# Reshaping a minibinder against a halobacterial PIN domain

The target was a PIN domain-containing protein from Halobacteria, possibly a single domain of the full protein. Its site spanned helices and loops, with acidic residues lying beside nonpolar ones.

Target sequence: MSRYTADGVAMARYLIDRLPPAVDELFERAEQGIDVIEAPTVTVSEAIWTTVNKKEIAGVTVDTTPNAVLRGLVNDGPVQIAPADEQDLAVAGSLIDHYTLHDALLIANHRVRGTEAVITKDEAFASEATVWR

The binder, an 88-residue miniprotein, faced this site with its first two helices.

Starting binder sequence: MSAAERRRRRFRRVVRAFEKLEKKGAVEVEVDPEGLSVRLRFPDGSEEYLDSSELFRRLRKGRFVKGLSLEEAVERVAEEVREERRRR

Backbone model:
């Protein structure tokens, strides 16, 4: 059983069926309970904001609500929320010179929880193990 | 609740929505509760098999791209697979 930390873009693309093949397989395995996809509250919030406010993601027009997004990711989907604690904040504090606050919190959660990789399209996370293919 | 238990619960909810569609005479639904799959049989005698992965993928499209209720999304899935078969 492998554990992964998802960013907001990955979760938004999951909902609209626009994931690259290897990431799509990870989400499918998590839905079946073979692997685990975690997300900190900051990236779940970003996924909600993006899907509700952008109206178009990866060439797809999106029509949804915040509650539908949360339910689709968590209740009816594979995402487990991994809330930040004081240790997350301490690790994030060491990262803010190099990353945005949101990215620092994402990386901190990944490190503190010891997940195998961050599911992210963003190549700026070169110091972390990442998955996007 | 485990991811597997959530998947079974989601599947049962989807099956109930298909059963409502079946009662309207649009489709006949055969359920495999162990394999989490459905077979849809249409009035023209054609049928389509959907495992839970493909079923949930199609439902997300209805729910999040088209803004549909679960019942509307299930009806859309039936129409989608029927239309795709006609094109084959």
């Amino acid at each position: 059983m492998s554990r992964y930390t998802a960013d907001g873009v990955a979760m938004a693309r999951y909902l609209i069926d626009r994931l690259p093949p290897a990431v799509d397989e990870l989400f499918e395995r998590a839905e079946q309970g073979i692997d685990v996809i975690e997300a900190p509250t900051v990236t779940v919030s970003e996924a909600i904001w993006t899907t509700v406010n952008k109206k178009e993601i990866a060439g797809v027009t999106v029509d949804t609500t915040p509650n539908a997004v949360l339910r689709g990711l968590v209740n009816d989907g594979p995402v487990q929320i991994a809330p930040a604690d004081e240790q997350d904040l301490a690790v994030a504090g060491s990262l803010i010179d190099h990353y945005t606050l949101h990215d620092a919190l994402l990386i901190a959660n990944h490190r503190v929880r010891g997940t195998e990789a961050v599911i992210t399209k963003d190549e700026a996370f070169a110091s972390e193990a990442t998955v996007w293919r | 609740m485990s991811a597997a238990e959530r998947r079974r619960r989601r599947f049962r909810r989807v099956v109930r929505a298909f059963e409502k569609l079946e009662k309207k005479g649009a489709v006949e639904v055969e359920v495999d509760p162990e394999g989490l799959s459905v077979r849809l049989r249409f009035p023209d005698g054609s049928e389509e098999y959907l495992d839970s992965s493909e079923l949930f993928r199609r439902l997300r499209k209805g729910r999040f791209v088209k803004g549909l209720s679960l019942e509307e999304a299930v009806e859309r899935v039936a129409e989608e697979v029927r239309e795709e078969r006609r094109r084959r």

All structures and outcomes here were computed, with binding judged from predicted complexes rather than measured. Each trial made substitutions in the running best, initially the starting binder, and was compared with it.

## Trial 1

Together, S to K at position 53, R to L at position 60 and G to A at position 67 were predicted to be harmful. The complex could no longer be placed reliably. In helix 2, S53 had hydrogen-bonded to target E28, while R60 had engaged target Y14, L15 and E31; loop residue G67 had only grazed target D63. No single substitution could be blamed.

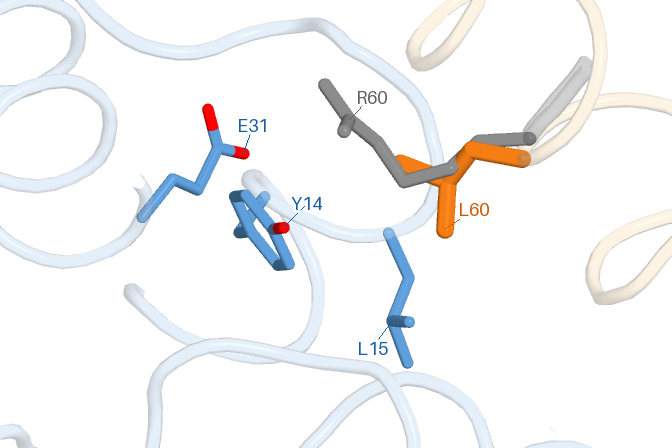
R to L at position 60 near target Y14, L15 and E31, with the old side chain gray, the new one orange and target residues blue. In every panel, a dashed line is a polar contact in that particular model; the description keeps to bonds found in a majority of the models.

## Trial 2

A to K at position 3, R to I at position 57 and R to Q at position 60 were computed to be strongly unfavorable. Again the binding arrangement became uncertain. A3 had been peripheral, but R57 had formed salt bridges with target D17 and D24, and R60 with E31. Neutralizing both arginines plausibly weakened their hold on this acidic surface.

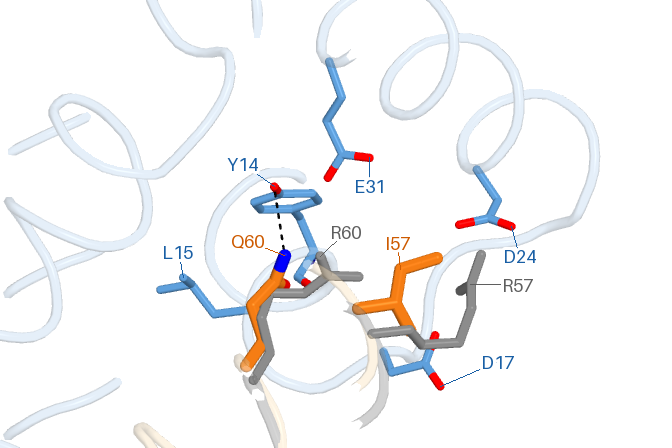
R to Q at position 60 and R to I at position 57, with target Y14, L15, D17, D24 and E31.

## Trial 3

F to Q at position 64 was predicted to be harmless but no improvement. The helix 2 phenylalanine had rested against target L15, A68 and G72. Glutamine kept L15 and G72 and hydrogen-bonded to T64 and the A68 backbone, perhaps offsetting lost nonpolar contact. Phenylalanine stayed.

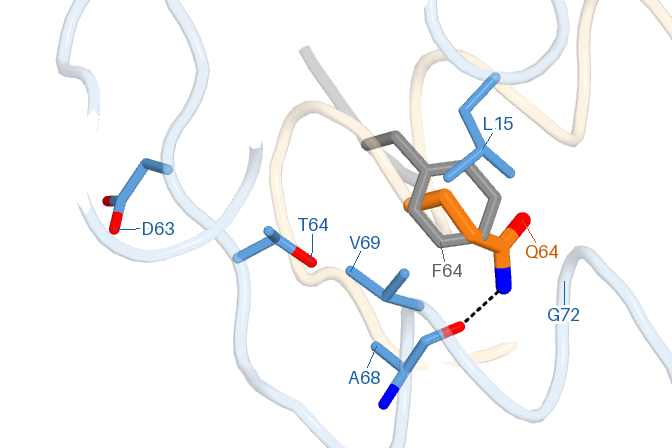
F to Q at position 64, with target L15, T64, A68 and G72.

## Trial 4

R to Y at position 10 was computed to be strongly favorable and became the running best. Both side chains lay against target D76, but elsewhere in helix 1, A3 now met target P78, and R6 reached target N75 and the V79 backbone. The ring may have seated the whole helix better.

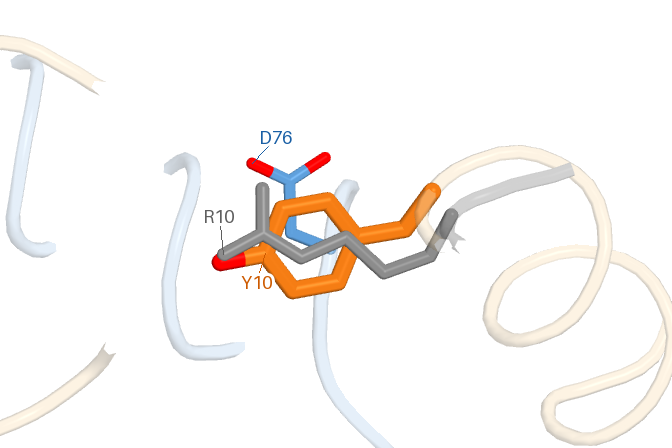
R to Y at position 10 beside target D76.

## Trial 5

V to I at position 65, in helix 2, was predicted to be very harmful. Like valine, isoleucine touched target I16 and V60 and made a backbone hydrogen bond with D63. The contacts did not explain the loss, though room for an extra carbon may have been lacking.

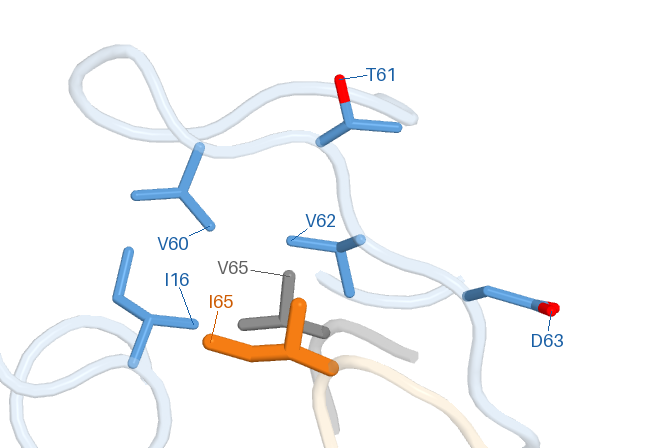
V to I at position 65, with target I16, V60 and D63.

## Trial 6

In helix 1, R to M at position 6 was computed to be strongly unfavorable. Arginine had hydrogen-bonded to the backbone of target V74, G77 and V79, whereas methionine merely leaned on V74 and N75. A long nonpolar chain may have suited that polar backbone poorly.

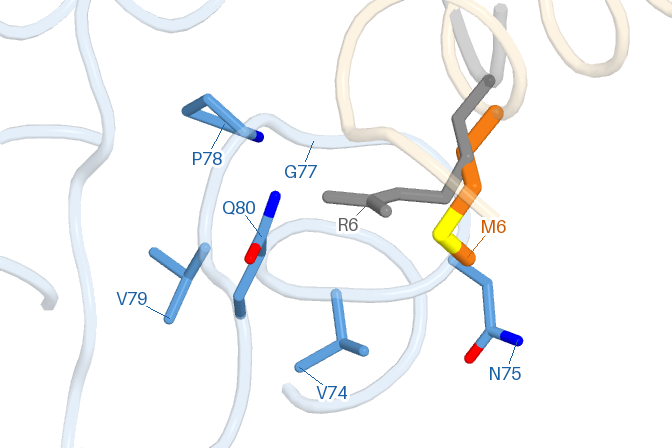
R to M at position 6, with target V74, N75, G77 and V79.

## Trial 7

Y to F at position 49 was predicted to be neutral. On the binder's third strand, neither ring made steady contact with the target, so the hydroxyl had no evident interface role. The running best was unchanged.

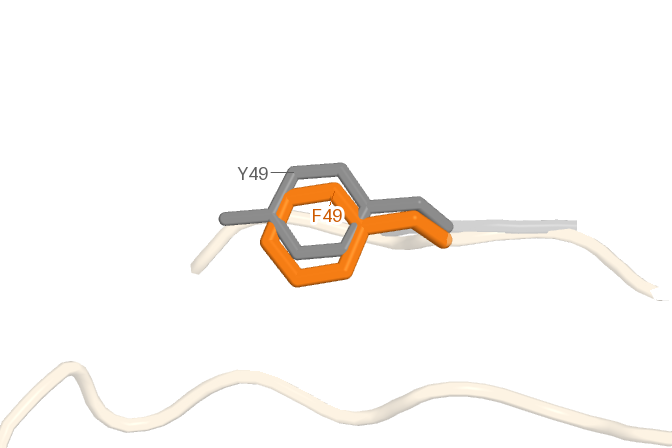
Y to F at position 49, with no target residue close enough to draw.

## Trial 8

Combining R to I at position 13, R to Y at position 57 and R to Q at position 63 was predicted to be very harmful. No dependable complex emerged. R13 and R63 had paired with target D76, albeit near the like-charged R71, and R57 with D17 and D24. Removing so much positive charge at once was a plausible cause.

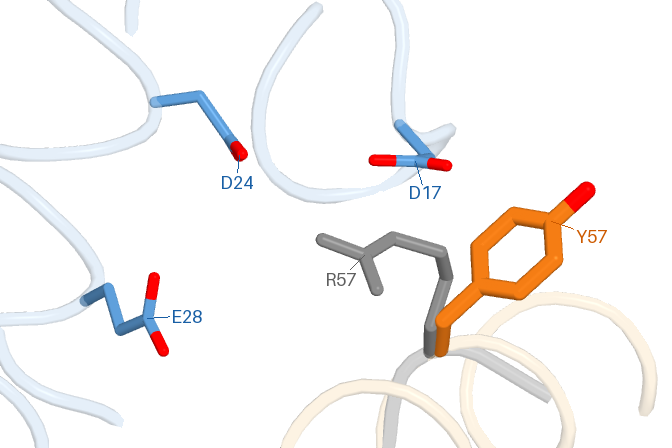
R to Y at position 57, with target D17, D24 and E28.

## Trial 9

R to Y at position 60 was computed to be strongly unfavorable. This substitution alone left the binder's placement uncertain. Arginine had lain along target Y14 and L15, hydrogen-bonded to the Y14 backbone and paired with E31. An uncharged, rigid ring probably could not do all these jobs.

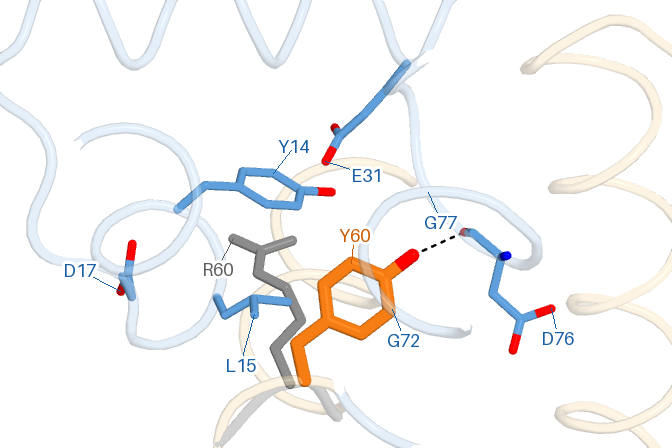
R to Y at position 60, with target Y14, L15 and E31.

## Trial 10

R to M at position 7 was predicted to be helpful and was carried forward. Methionine gave up the salt bridge to target E31 but still lay against that residue and also reached G77. Meanwhile, binder R57 gained a salt bridge to target E28, and S53 exchanged its hydrogen bond there for simple contact. Close fit apparently mattered more than charge at this helix 1 position.

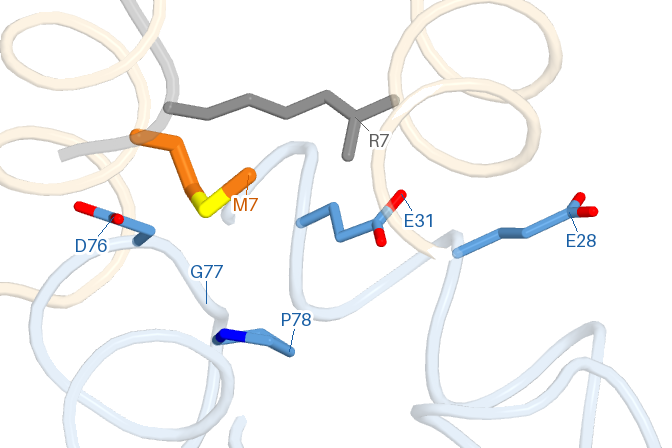
R to M at position 7, with target E28, E31 and G77.

## Trial 11

Y to F at position 49, K to R at position 61 and R to I at position 63 were jointly computed to be favorable, and all entered the running best. Unlike the lysine, R61 formed a salt bridge with target D17. Position 63 lost both its pairing with target D76 and its likely repulsion from R71, while binder F64 gained contact with target T64 and V69. Position 49 remained outside the interface and had been neutral alone, pointing to the helix 2 substitutions without separating them.

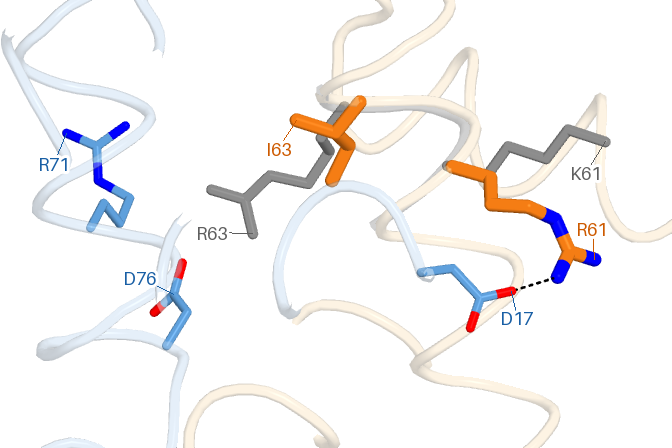
R to I at position 63 and K to R at position 61, with target D17, R71 and D76.

## Trial 12

R to E at position 13 was predicted to be harmless, though it replaced a salt bridge to target D76 with a like-charge approach. The contacts did not explain this tolerance, which suggested the bridge contributed little. Arginine was retained.

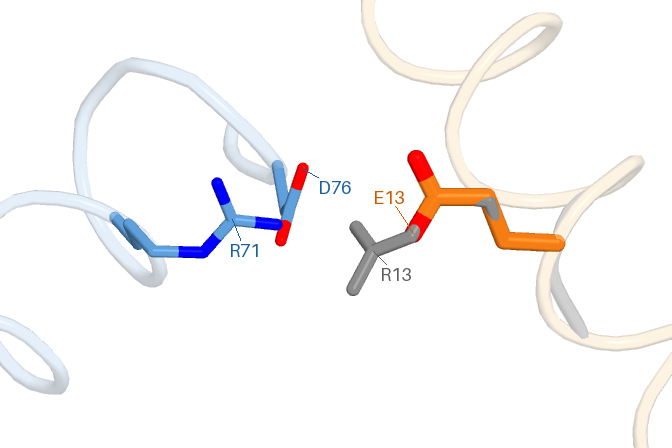
R to E at position 13, with target R71 and D76.

## Trial 13

M to H at position 7 was computed to be unfavorable. Histidine kept target E31 and hydrogen-bonded to the D76 backbone, but lost G77. Elsewhere, binder S53 lost contact with target E28, and binder F64 with target V69. Flexible methionine probably fitted better than the polar ring.

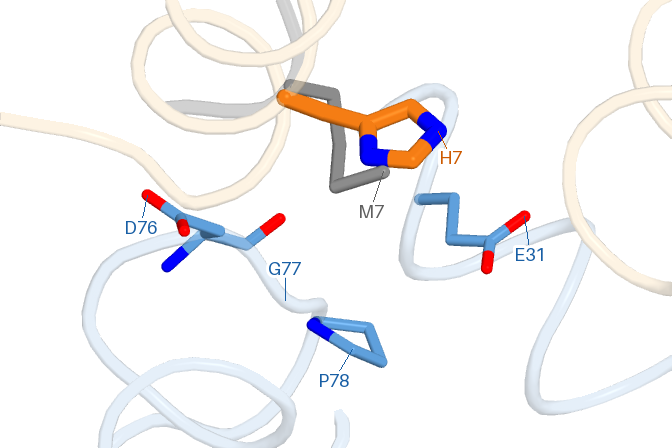
M to H at position 7, with target E31, D76 and G77.

## Trial 14

For F to H at position 64, the predicted effect was neutral, and phenylalanine stayed. Histidine kept target L15, T64 and A68, lost V69 and G72, and added a hydrogen bond to T64. As with glutamine, polar bonding may have compensated for reduced packing.

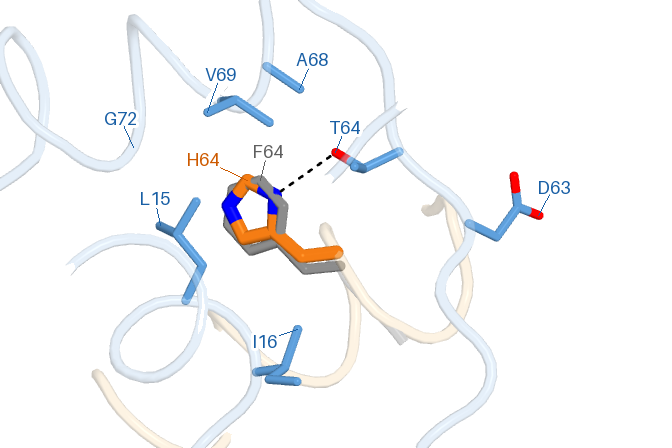
F to H at position 64, with target L15, T64, A68, V69 and G72.

## Trial 15

R to L at position 6, R to P at position 13 and F to M at position 56 were predicted to be very harmful together. The complex became too uncertain to interpret. R6 had bonded to the target backbone and R13 to D76, while F56 had only brushed E31. Proline could have disrupted helix 1, but its effect was not isolated.

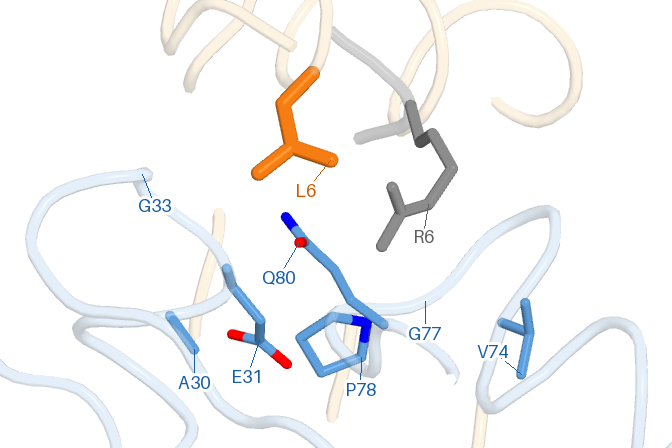
R to L at position 6, with target V74, G77 and P78.

## Trial 16

R to S at position 6 was predicted to be harmless and was not adopted. Serine only skimmed target V74, N75 and G77, while the backbone of binder M1 gained a hydrogen bond to target Q80. Arginine's hydrogen bonds thus seemed dispensable, so methionine's earlier penalty may have reflected misplaced nonpolar bulk.

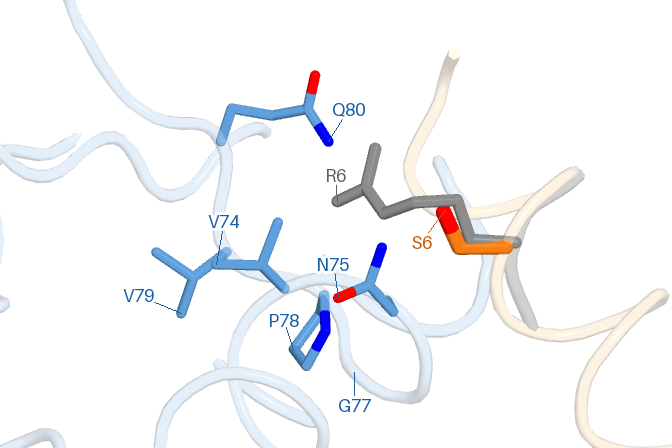
R to S at position 6, with target V74, N75, G77 and Q80.

## Trial 17

A to P at position 3, R to P at position 6 and R to M at position 57 were computed to be strongly unfavorable. Position 3 moved from target P78 to M1 and V36, and position 6 lost its hydrogen bonds. M57 still touched target D17 but lacked the salt bridges to D17, D24 and E28. Helix distortion, lost charge or both may have been responsible.

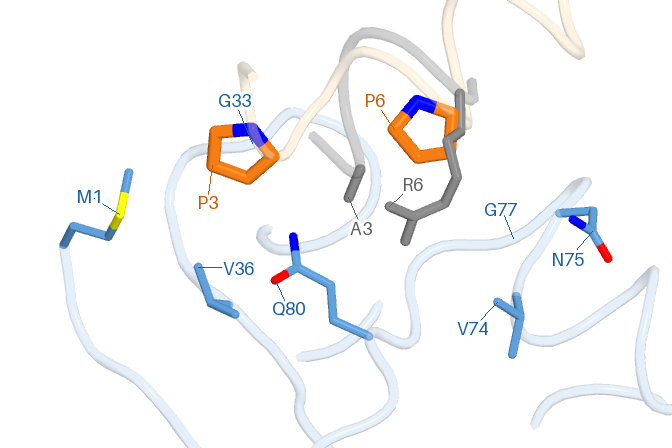
R to P at position 6 and A to P at position 3, with target M1, V36, V74, N75 and G77.

## What this target wants

The overall best came from trial 11, with a confidently modelled interface predicted to be far better than the start. It carried M7, Y10, F49, R61 and I63.

Final binder sequence: MSAAERMRRYFRRVVRAFEKLEKKGAVEVEVDPEGLSVRLRFPDGSEEFLDSSELFRRLRRGIFVKGLSLEEAVERVAEEVREERRRR

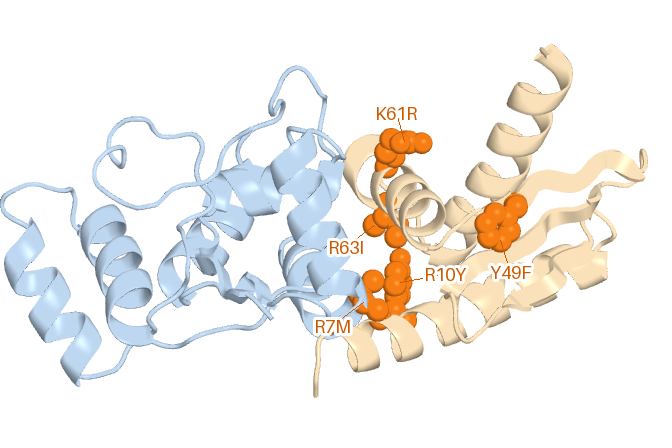
The final complex, with the target pale blue, the binder pale orange and side chains differing from the start as orange spheres.

On binder helix 1, the predictions favored tyrosine at position 10, against target D76, and flexible, nonpolar methionine at position 7, against E31 and G77. Position 6 accepted arginine or serine, and position 13 either charge.

On helix 2, they favored arginine at position 60, spanning target Y14, L15 and E31, and valine at position 65, against I16 and V60. Arginines at positions 57 and 61 complemented the acidic patch around target D17, though neither was tested alone. Position 64 accepted phenylalanine, glutamine or histidine.

The predictions argued against methionine at position 6, histidine at 7, tyrosine at 60 and isoleucine at 65. Combinations that removed R57 or R60, or put proline in helix 1, also fared poorly. Although the site was acidic, the predictions favored positive charge only at particular positions, and close-fitting uncharged side chains at others.